User: The target is a DUF6968 domain-containing protein from Neisseriaceae.

Target sequence: MAEKLNIDTAIAYRTLELAGNPKEQVNIFIGKPEKLHEEEWVCPYRIVGAGKDINFQIHALDGIQTLQLIWKVIDGTLAGANLALCWPGGDPFAGFAEEY

Starting minibinder: HRPPLEYRLRVRREGERSKVTVEFEDSPELATILANAVREAFGDKAEVTVDGGRVTVRLRRSLLDKLIEFIAEEAYKAMARLAQ

The predicted pose of the binder on its target:
Amino acid sequence: MAEKLNIDTAIAYRTLELAGNPKEQVNIFIGKPEKLHEEEWVCPYRIVGAGKDINFQIHALDGIQTLQLIWKVIDGTLAGANLALCWPGGDPFAGFAEEY
Amino acid sequence: HRPPLEYRLRVRREGERSKVTVEFEDSPELATILANAVREAFGDKAEVTVDGGRVTVRLRRSLLDKLIEFIAEEAYKAMARLAQ
Repeated sequence: MAEKLNIDTAIAYRTLELAGNPKEQVNIFIGKPEKLHEEEWVCPYRIVGAGKDINFQIHALDGIQTLQLIWKVIDGTLAGANLALCWPGGDPFAGFAEEY
Repeated sequence: HRPPLEYRLRVRREGERSKVTVEFEDSPELATILANAVREAFGDKAEVTVDGGRVTVRLRRSLLDKLIEFIAEEAYKAMARLAQ
């Protein structure tokens, strides 16, 4: 069985909390962009917590493009999964593409 | 319960347009649902085709970010609803 992204295999991650329930952590992992063949790279991501374990990926021209697009993809996935998140301490999280 | 929901999202550049392909393994129903959602949201700004479980969308590059976020949201919602 293929291993899912985790703290040891991801290139970056963030731990957030479910809005209104700080005991519910949600972890977002981004994996290493990898080349499949000429002009096709893939970047996996994982959203796990609050009863969900979402494992998806985006394909793009090169690894840089996957990293440029992945933030909108993750934000959309969070919206579709109805995961309203907060920073630890309760401040609302507006989205990966909007906050830094 | 059921296996994790899966789809493949692929983005390619075609000059001044972007081509986005979404493939749902063995589910023409999900492809139809997503295609209809994209047509409703983007109108004539998006050229949408469906072939089996695959949706292809072509639109101006400047609209790519909006489309990607929309697809990720709507695909997840559709898959979650049908898995119930």

All structures and binding outcomes here are computational predictions, not experimental measurements.

Imagine this binder with glutamate in place of Arg8 and arginine in place of Lys77. How would its affinity compare?

Advisor: Predicted affinity is higher, and this design becomes the current lead. On the binder's first strand, Arg8 rests against target His59, whereas Glu8 has no steady partner here. On its second helix, Arg77 keeps the lysine's contact with target Gly80 and adds a hydrogen bond to the backbone of Ala79. That bond may help, but neither substitution is tested alone.

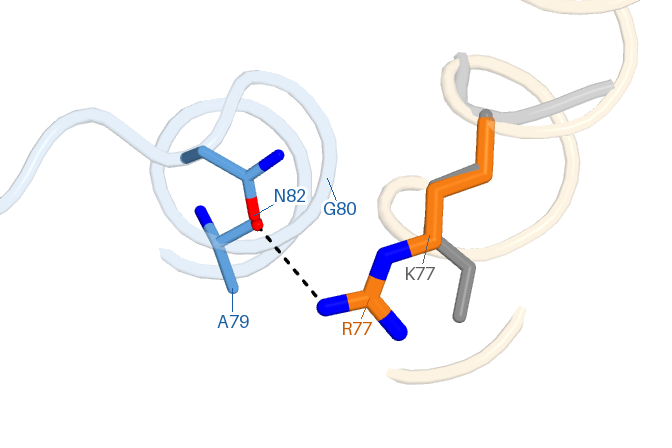
Arginine (orange) in place of Lys77 (gray), with target Ala79, Gly80 and Asn82 (blue). These views use one predicted model apiece and draw its polar contacts as dashes; only those that persist from model to model count as bonds in the text.

User: Classify glutamate in place of Leu64 with lysine in place of Glu69: enhancing, neutral or detrimental?

Advisor: Detrimental, in the prediction. Both sit on the second helix. Glu64 loses the leucine's contact with target Leu69. Lys69 still meets target Lys72 but leaves Asp75, while binder Asp65 gains a salt bridge to Lys72. Losing nonpolar contact may outweigh any relief from separating two acids.

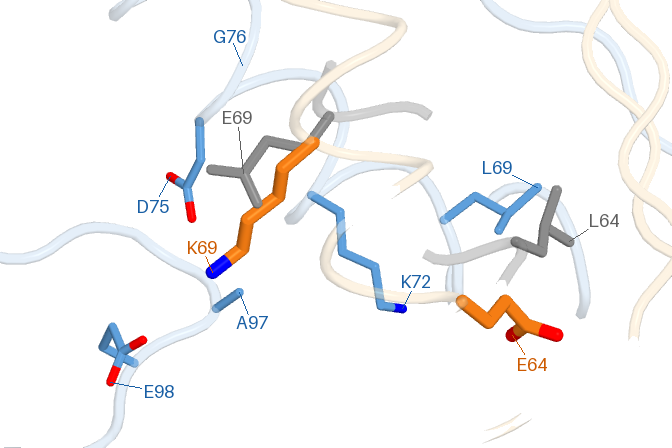
Lysine in place of Glu69 and glutamate in place of Leu64, with target Leu69, Lys72 and Asp75.

User: Evaluate phenylalanine in place of Leu5 and tryptophan in place of Ala72: better, worse or equivalent?

Advisor: A far worse predicted binder, with no reliable placement on the target. In the current lead, loop residue Leu5 grazes target Phe56, and Ala72 fits against the target's helix at Val73 and Gly76. Tryptophan probably cannot fit where the helices approach so closely.

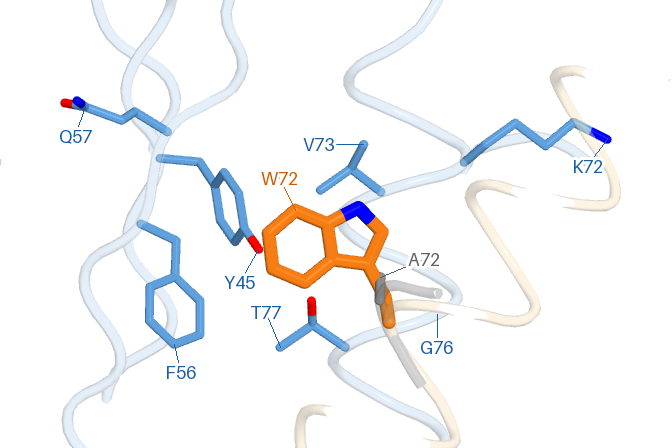
Tryptophan in place of Ala72, overlaid on the earlier pose, with target Tyr45, Phe56, Val73 and Gly76.

User: Does methionine in place of both Leu64 and Ile68 bring stronger binding?

Advisor: No, predicted binding weakens. Met64 only brushes target Leu69, and Met68, a helical turn along, keeps target Val73 but loses Lys72. The branched originals may fill this patch better than flexible methionines.

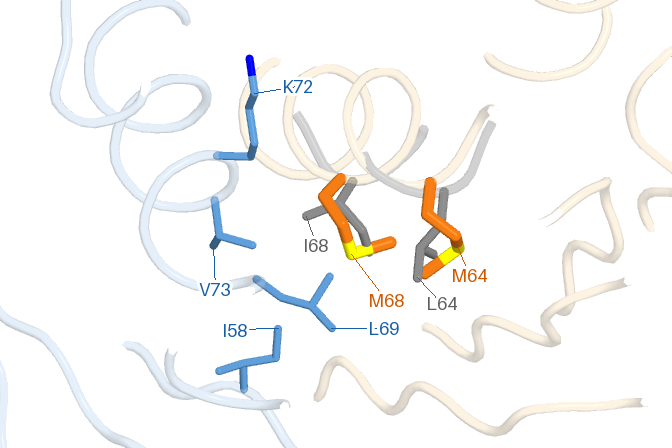
Methionine in place of Ile68 and Leu64, with target Ile58, Leu69, Lys72 and Val73.

User: Is glycine in place of Glu73, with isoleucine in place of Met79, expected to enhance or reduce affinity?

Advisor: It is expected to reduce it. Glu73 lies across target Gly76, Ala79 and Gly80; glycine trades that coverage for a backbone hydrogen bond with Gly76, which binder Glu69 now also touches. Either residue at binder position 79 just skims target Phe56. Glycine plausibly costs both surface contact and helix stability.

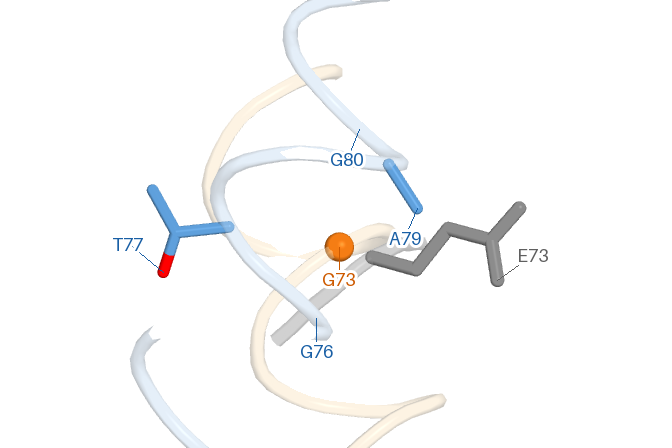
Glycine in place of Glu73, with target Gly76, Thr77, Ala79 and Gly80.

User: Characterise the outcome of isoleucine in place of Pro3, arginine in place of Glu6, tryptophan in place of Tyr7 and glutamate in place of Leu64.

Advisor: Modelled binding is greatly impaired. In the binder's opening loop, position 3 stays unengaged, position 6 shifts its faint contact from target Phe56 to Met1, and Trp7 leans on Phe56 as tyrosine does. Glu64 scarcely reaches target Leu69. This glutamate again accompanies a decline, suggesting a poor match for a nonpolar partner, though the loop changes may contribute.

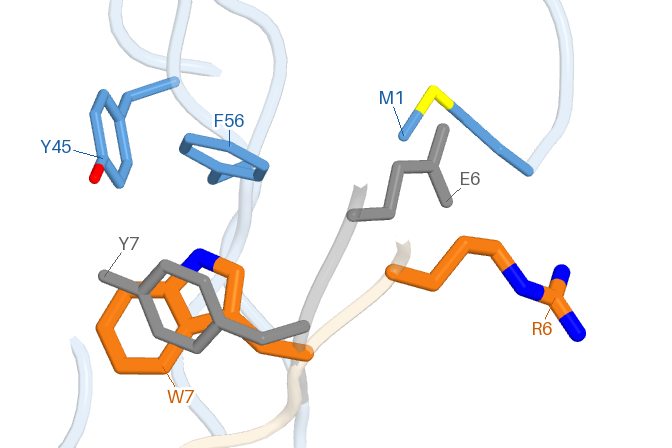
Tryptophan in place of Tyr7 and arginine in place of Glu6, with target Met1, Tyr45 and Phe56.

User: Imagine phenylalanine in place of both Leu9 and Tyr76. How would affinity compare?

Advisor: Computed affinity is much lower. Leu9 contacts target Ile58 and shares a backbone hydrogen bond with His59; Phe9 gives up both for target Val73. Binder Arg10 and Val11 also leave His59, bonding instead to target Glu39 and Gln65. On the helix, Phe76 retains the tyrosine's contacts with target Ile54, Phe56, Gly80 and Ala81, and adds Thr77. Disrupted strand pairing looks the likelier cause.

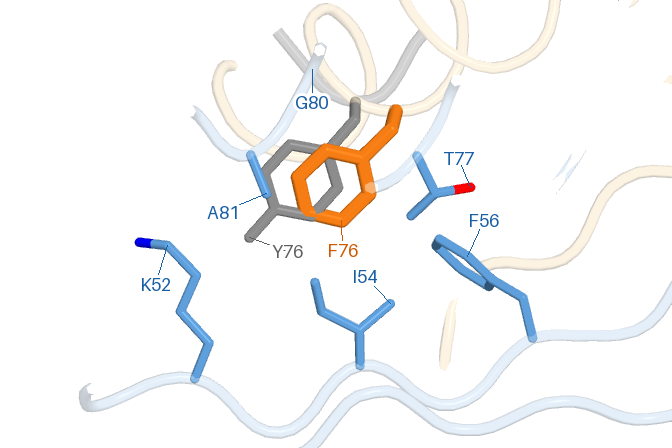
Phenylalanine in place of Tyr76, with target Ile54, Phe56, Thr77, Gly80 and Ala81.

User: How would you classify methionine in place of Leu9, glycine in place of Arg12, serine in place of Asp65 and lysine in place of Glu73?

Advisor: Enhancing, by prediction, and all four carry forward into the current lead. Met9 keeps the backbone bond to target His59 while moving from Ile58 to Val73. Gly12 gives up a salt bridge with target Glu40, but binder Arg10 now lies against that glutamate and Val11 reaches target Ala60. Ser65 still meets target Lys72, and Lys73 covers the same patch as Glu73. The strand may sit better, though no single substitution can be credited.

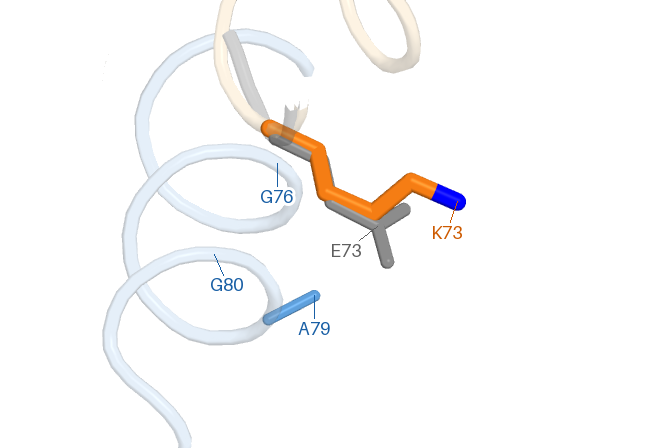
Lysine in place of Glu73, with target Gly76, Ala79 and Gly80.

User: Evaluate alanine in place of Arg13 with glutamine in place of Ala72.

Advisor: It is predicted to be a much worse binder. Strand position 13 grazes target Leu61 either way. Gln72 keeps the alanine's contacts, hydrogen-bonds to target Tyr45 and Thr77, and reaches Phe56, but binder Tyr76 and Met79 both lose Phe56. The longer side chain seems to displace its neighbours, a cost that new hydrogen bonds need not repay.

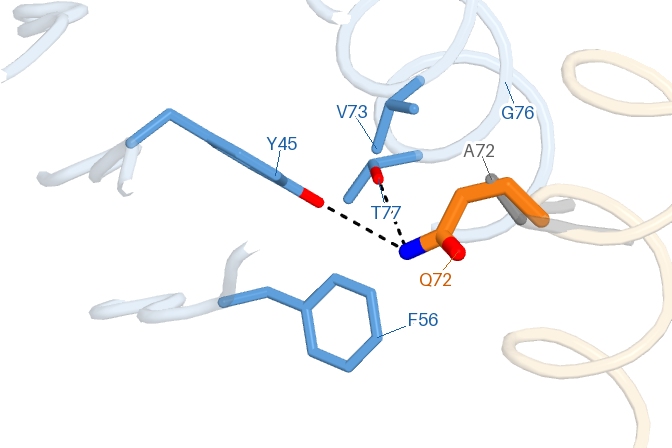
Glutamine in place of Ala72, with target Tyr45, Phe56, Val73, Gly76 and Thr77.

User: Does binding strengthen with glutamate in place of Tyr7, isoleucine in place of both Glu8 and Lys73, and glutamine in place of Glu69?

Advisor: No, it weakens sharply in the model. Glu7 keeps little of the tyrosine's contact with target Phe56. In the current lead, Glu8 hydrogen-bonds to target His59 and Glu69 forms a salt bridge with target Lys72; their replacements touch those partners without these bonds. Ile73 loses target Gly80. The losses probably add up.

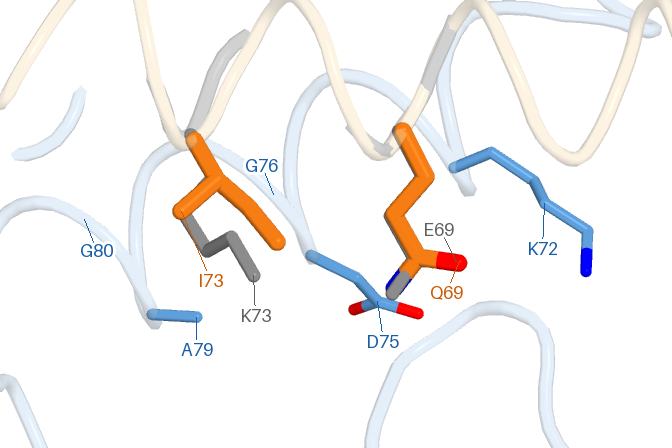
Isoleucine in place of Lys73 and glutamine in place of Glu69, with target Lys72, Asp75, Gly76, Ala79 and Gly80.

User: Should phenylalanine in place of Met9 and glycine in place of Ala72 enhance or reduce affinity?

Advisor: A large reduction is expected. Phe9 switches from target Val73 to Ile58, this time preserving the backbone bond to His59, although binder Glu8 loses that histidine. Gly72 only skims target Val73, Gly76 and Thr77. The ring may unsettle the strand, while removing alanine's methyl group may loosen the fit between helices.

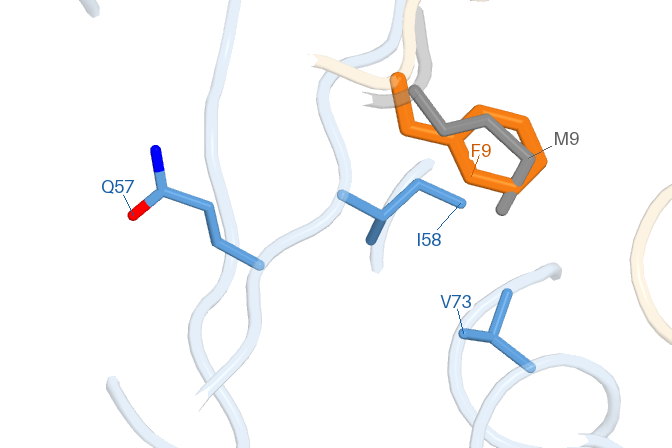
Phenylalanine in place of Met9, with target Gln57, Ile58 and Val73.

User: Characterise arginine in place of Thr32 with glycine in place of Asp44.

Advisor: Predicted binding is essentially unchanged, so the current lead stays. These positions, in the binder's first helix and a loop, have no lasting target contact before or after.

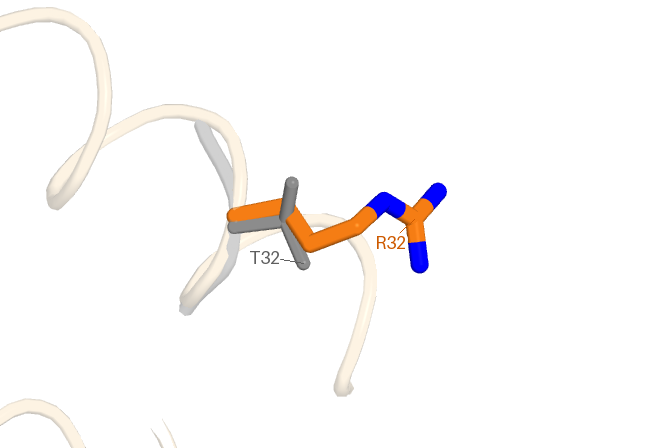
Arginine in place of Thr32, with no target residue close enough to draw.

User: Imagine proline in place of Leu5, aspartate in place of Glu16, alanine in place of Ser65 and valine in place of Ile68. How does affinity compare?

Advisor: Computed affinity is comparable, and none is carried forward. Pro5 loses a faint touch on target Phe56, loop position 16 remains unengaged, and Ala65 still meets target Lys72. Val68 keeps target Val73 but loses Ile58, and binder Tyr76 slips off Phe56. Smaller side chains at 65 and 68 appear tolerable in this combination.

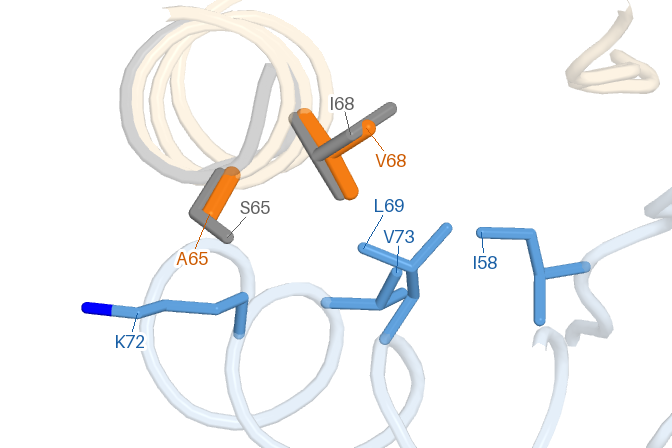
Valine in place of Ile68 and alanine in place of Ser65, with target Ile58, Leu69, Lys72 and Val73.

User: Classify tyrosine in place of Leu5, asparagine in place of Arg10, isoleucine in place of Gly12 and histidine in place of Glu69.

Advisor: Strongly detrimental, as modelled. Asn10 loses the arginine's salt bridge to target Glu40 and most of its contact with His59. His69 loses the bridge to target Lys72, settling against Asp75 and Gly76. Tyr5 only brushes the target, and Ile12 has no steady partner. Removing both charge pairs is a plausible explanation.

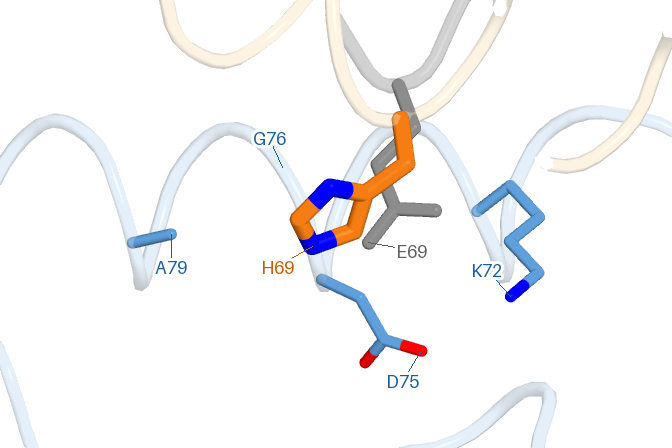
Histidine in place of Glu69, with target Lys72, Asp75, Gly76 and Ala79.

User: Is valine in place of Glu6, with aspartate in place of Glu69, better, worse or equivalent?

Advisor: Far worse, the prediction says. Val6 loses only a marginal contact with target Phe56. Asp69 keeps the charge but hardly reaches target Lys72, and the salt bridge disappears. Binder Glu8 also loses its hydrogen bond, and Val11 and Leu64 leave target Ala60 and Leu69, respectively. Glutamate's extra length seems to matter.

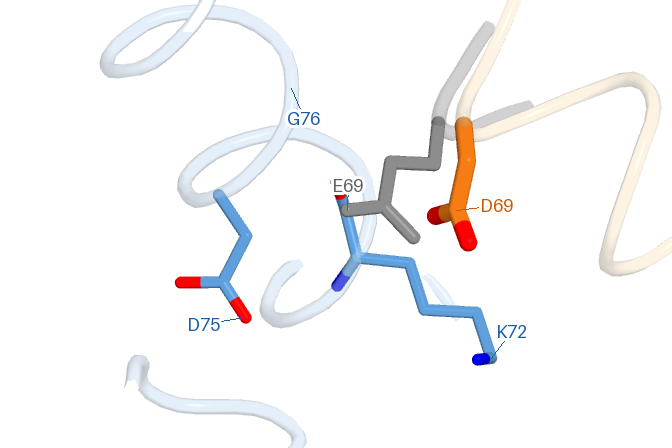
Aspartate in place of Glu69, with target Lys72, Asp75 and Gly76.

User: Do aspartate in place of Glu16 and asparagine in place of Gly53 give stronger binding?

Advisor: No; predicted binding roughly matches that of the current lead, which is kept. Both are binder loop positions where neither old nor new residues engage the target.

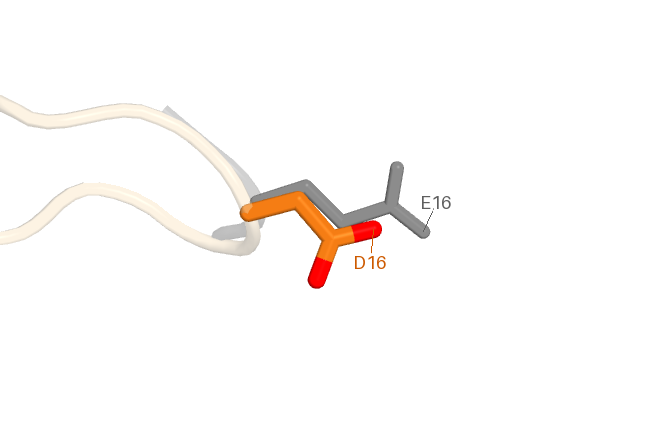
Aspartate in place of Glu16, with no target residue near enough to show.

User: Are leucine in place of Lys45 and arginine in place of Lys66 expected to enhance or reduce affinity?

Advisor: They are expected to do neither, and are not adopted. Binder position 45 lies in a loop and 66 on the second helix, but neither holds a target contact in either design.

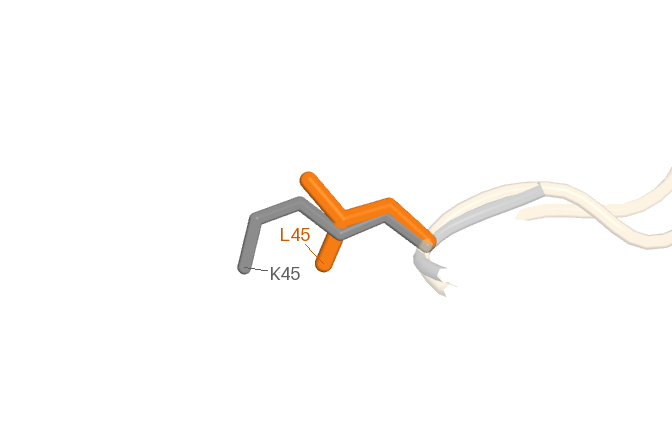
Leucine in place of Lys45, with no target residue close enough to appear.

User: Characterise aspartate in place of Leu5, lysine in place of both Glu8 and Ile68, and proline in place of Arg77.

Advisor: Predicted binding is severely impaired, and the pose is too uncertain to assign new contacts. In the current lead, Leu5 grazes target Phe56, Glu8 bonds to His59, Ile68 nestles against target Ile58 and Val73, and Arg77 meets Gly80. Lys68 would put charge in a nonpolar patch and proline could distort the helix, though both explanations are inferences.

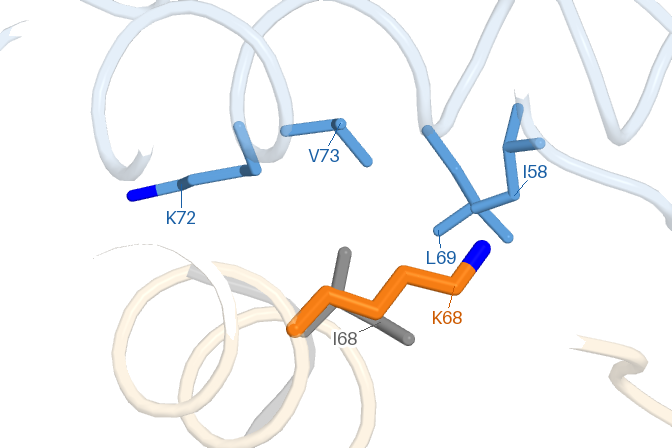
Lysine in place of Ile68, overlaid on the earlier pose, with target Ile58, Leu69, Lys72 and Val73.

User: Which design is best overall?

Advisor: The one carrying Glu8 and Arg77 from the first design and Met9, Gly12, Ser65 and Lys73 from the eighth. It is predicted to bind far better than the starting binder, with a confidently modelled interface.

Its sequence: HRPPLEYEMRVGREGERSKVTVEFEDSPELATILANAVREAFGDKAEVTVDGGRVTVRLRRSLLSKLIEFIAKEAYRAMARLAQ

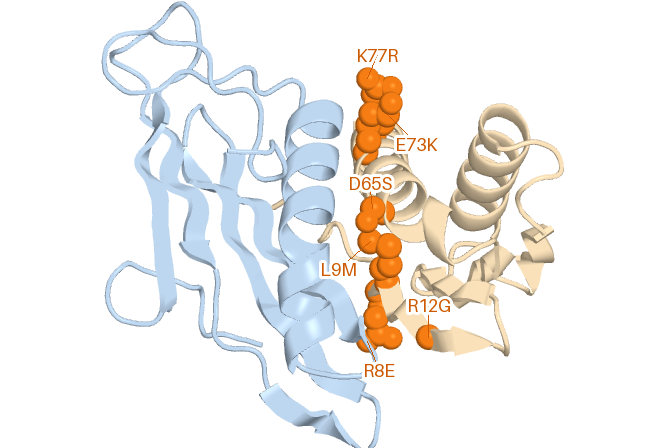
The whole final complex, with the target pale blue, the binder pale orange and side chains that differ from the start as orange spheres.

User: What does this target want from a binder?

Advisor: The predictions favor a strand and a helix working together, though every design combines substitutions, so individual preferences are inferred. On the binder's strand, Met9 and Val11 pair their backbones with target His59 and offer nonpolar side chains, Glu8 hydrogen-bonds to that histidine, and Arg10 bridges to target Glu40. Just before the strand, aromatic Tyr7 covers target Phe56.

On the binder's helix, they favor branched nonpolar residues at 64 and 68 for target Leu69, Ile58 and Val73, glutamate at 69 to reach target Lys72, and alanine at 72 where the helices meet. Long side chains at 73 and 77 lie over the target's small Gly76, Ala79 and Gly80, while binder Tyr76 supplies a ring for target Ile54 and Phe56.

The substitutions tried away from the interface make little difference. The predictions argue against phenylalanine at binder position 9, charge at 64 or 68, losing the salt bridges from 10 and 69, either bulk or glycine at 72, and glycine or proline along the contacting helix.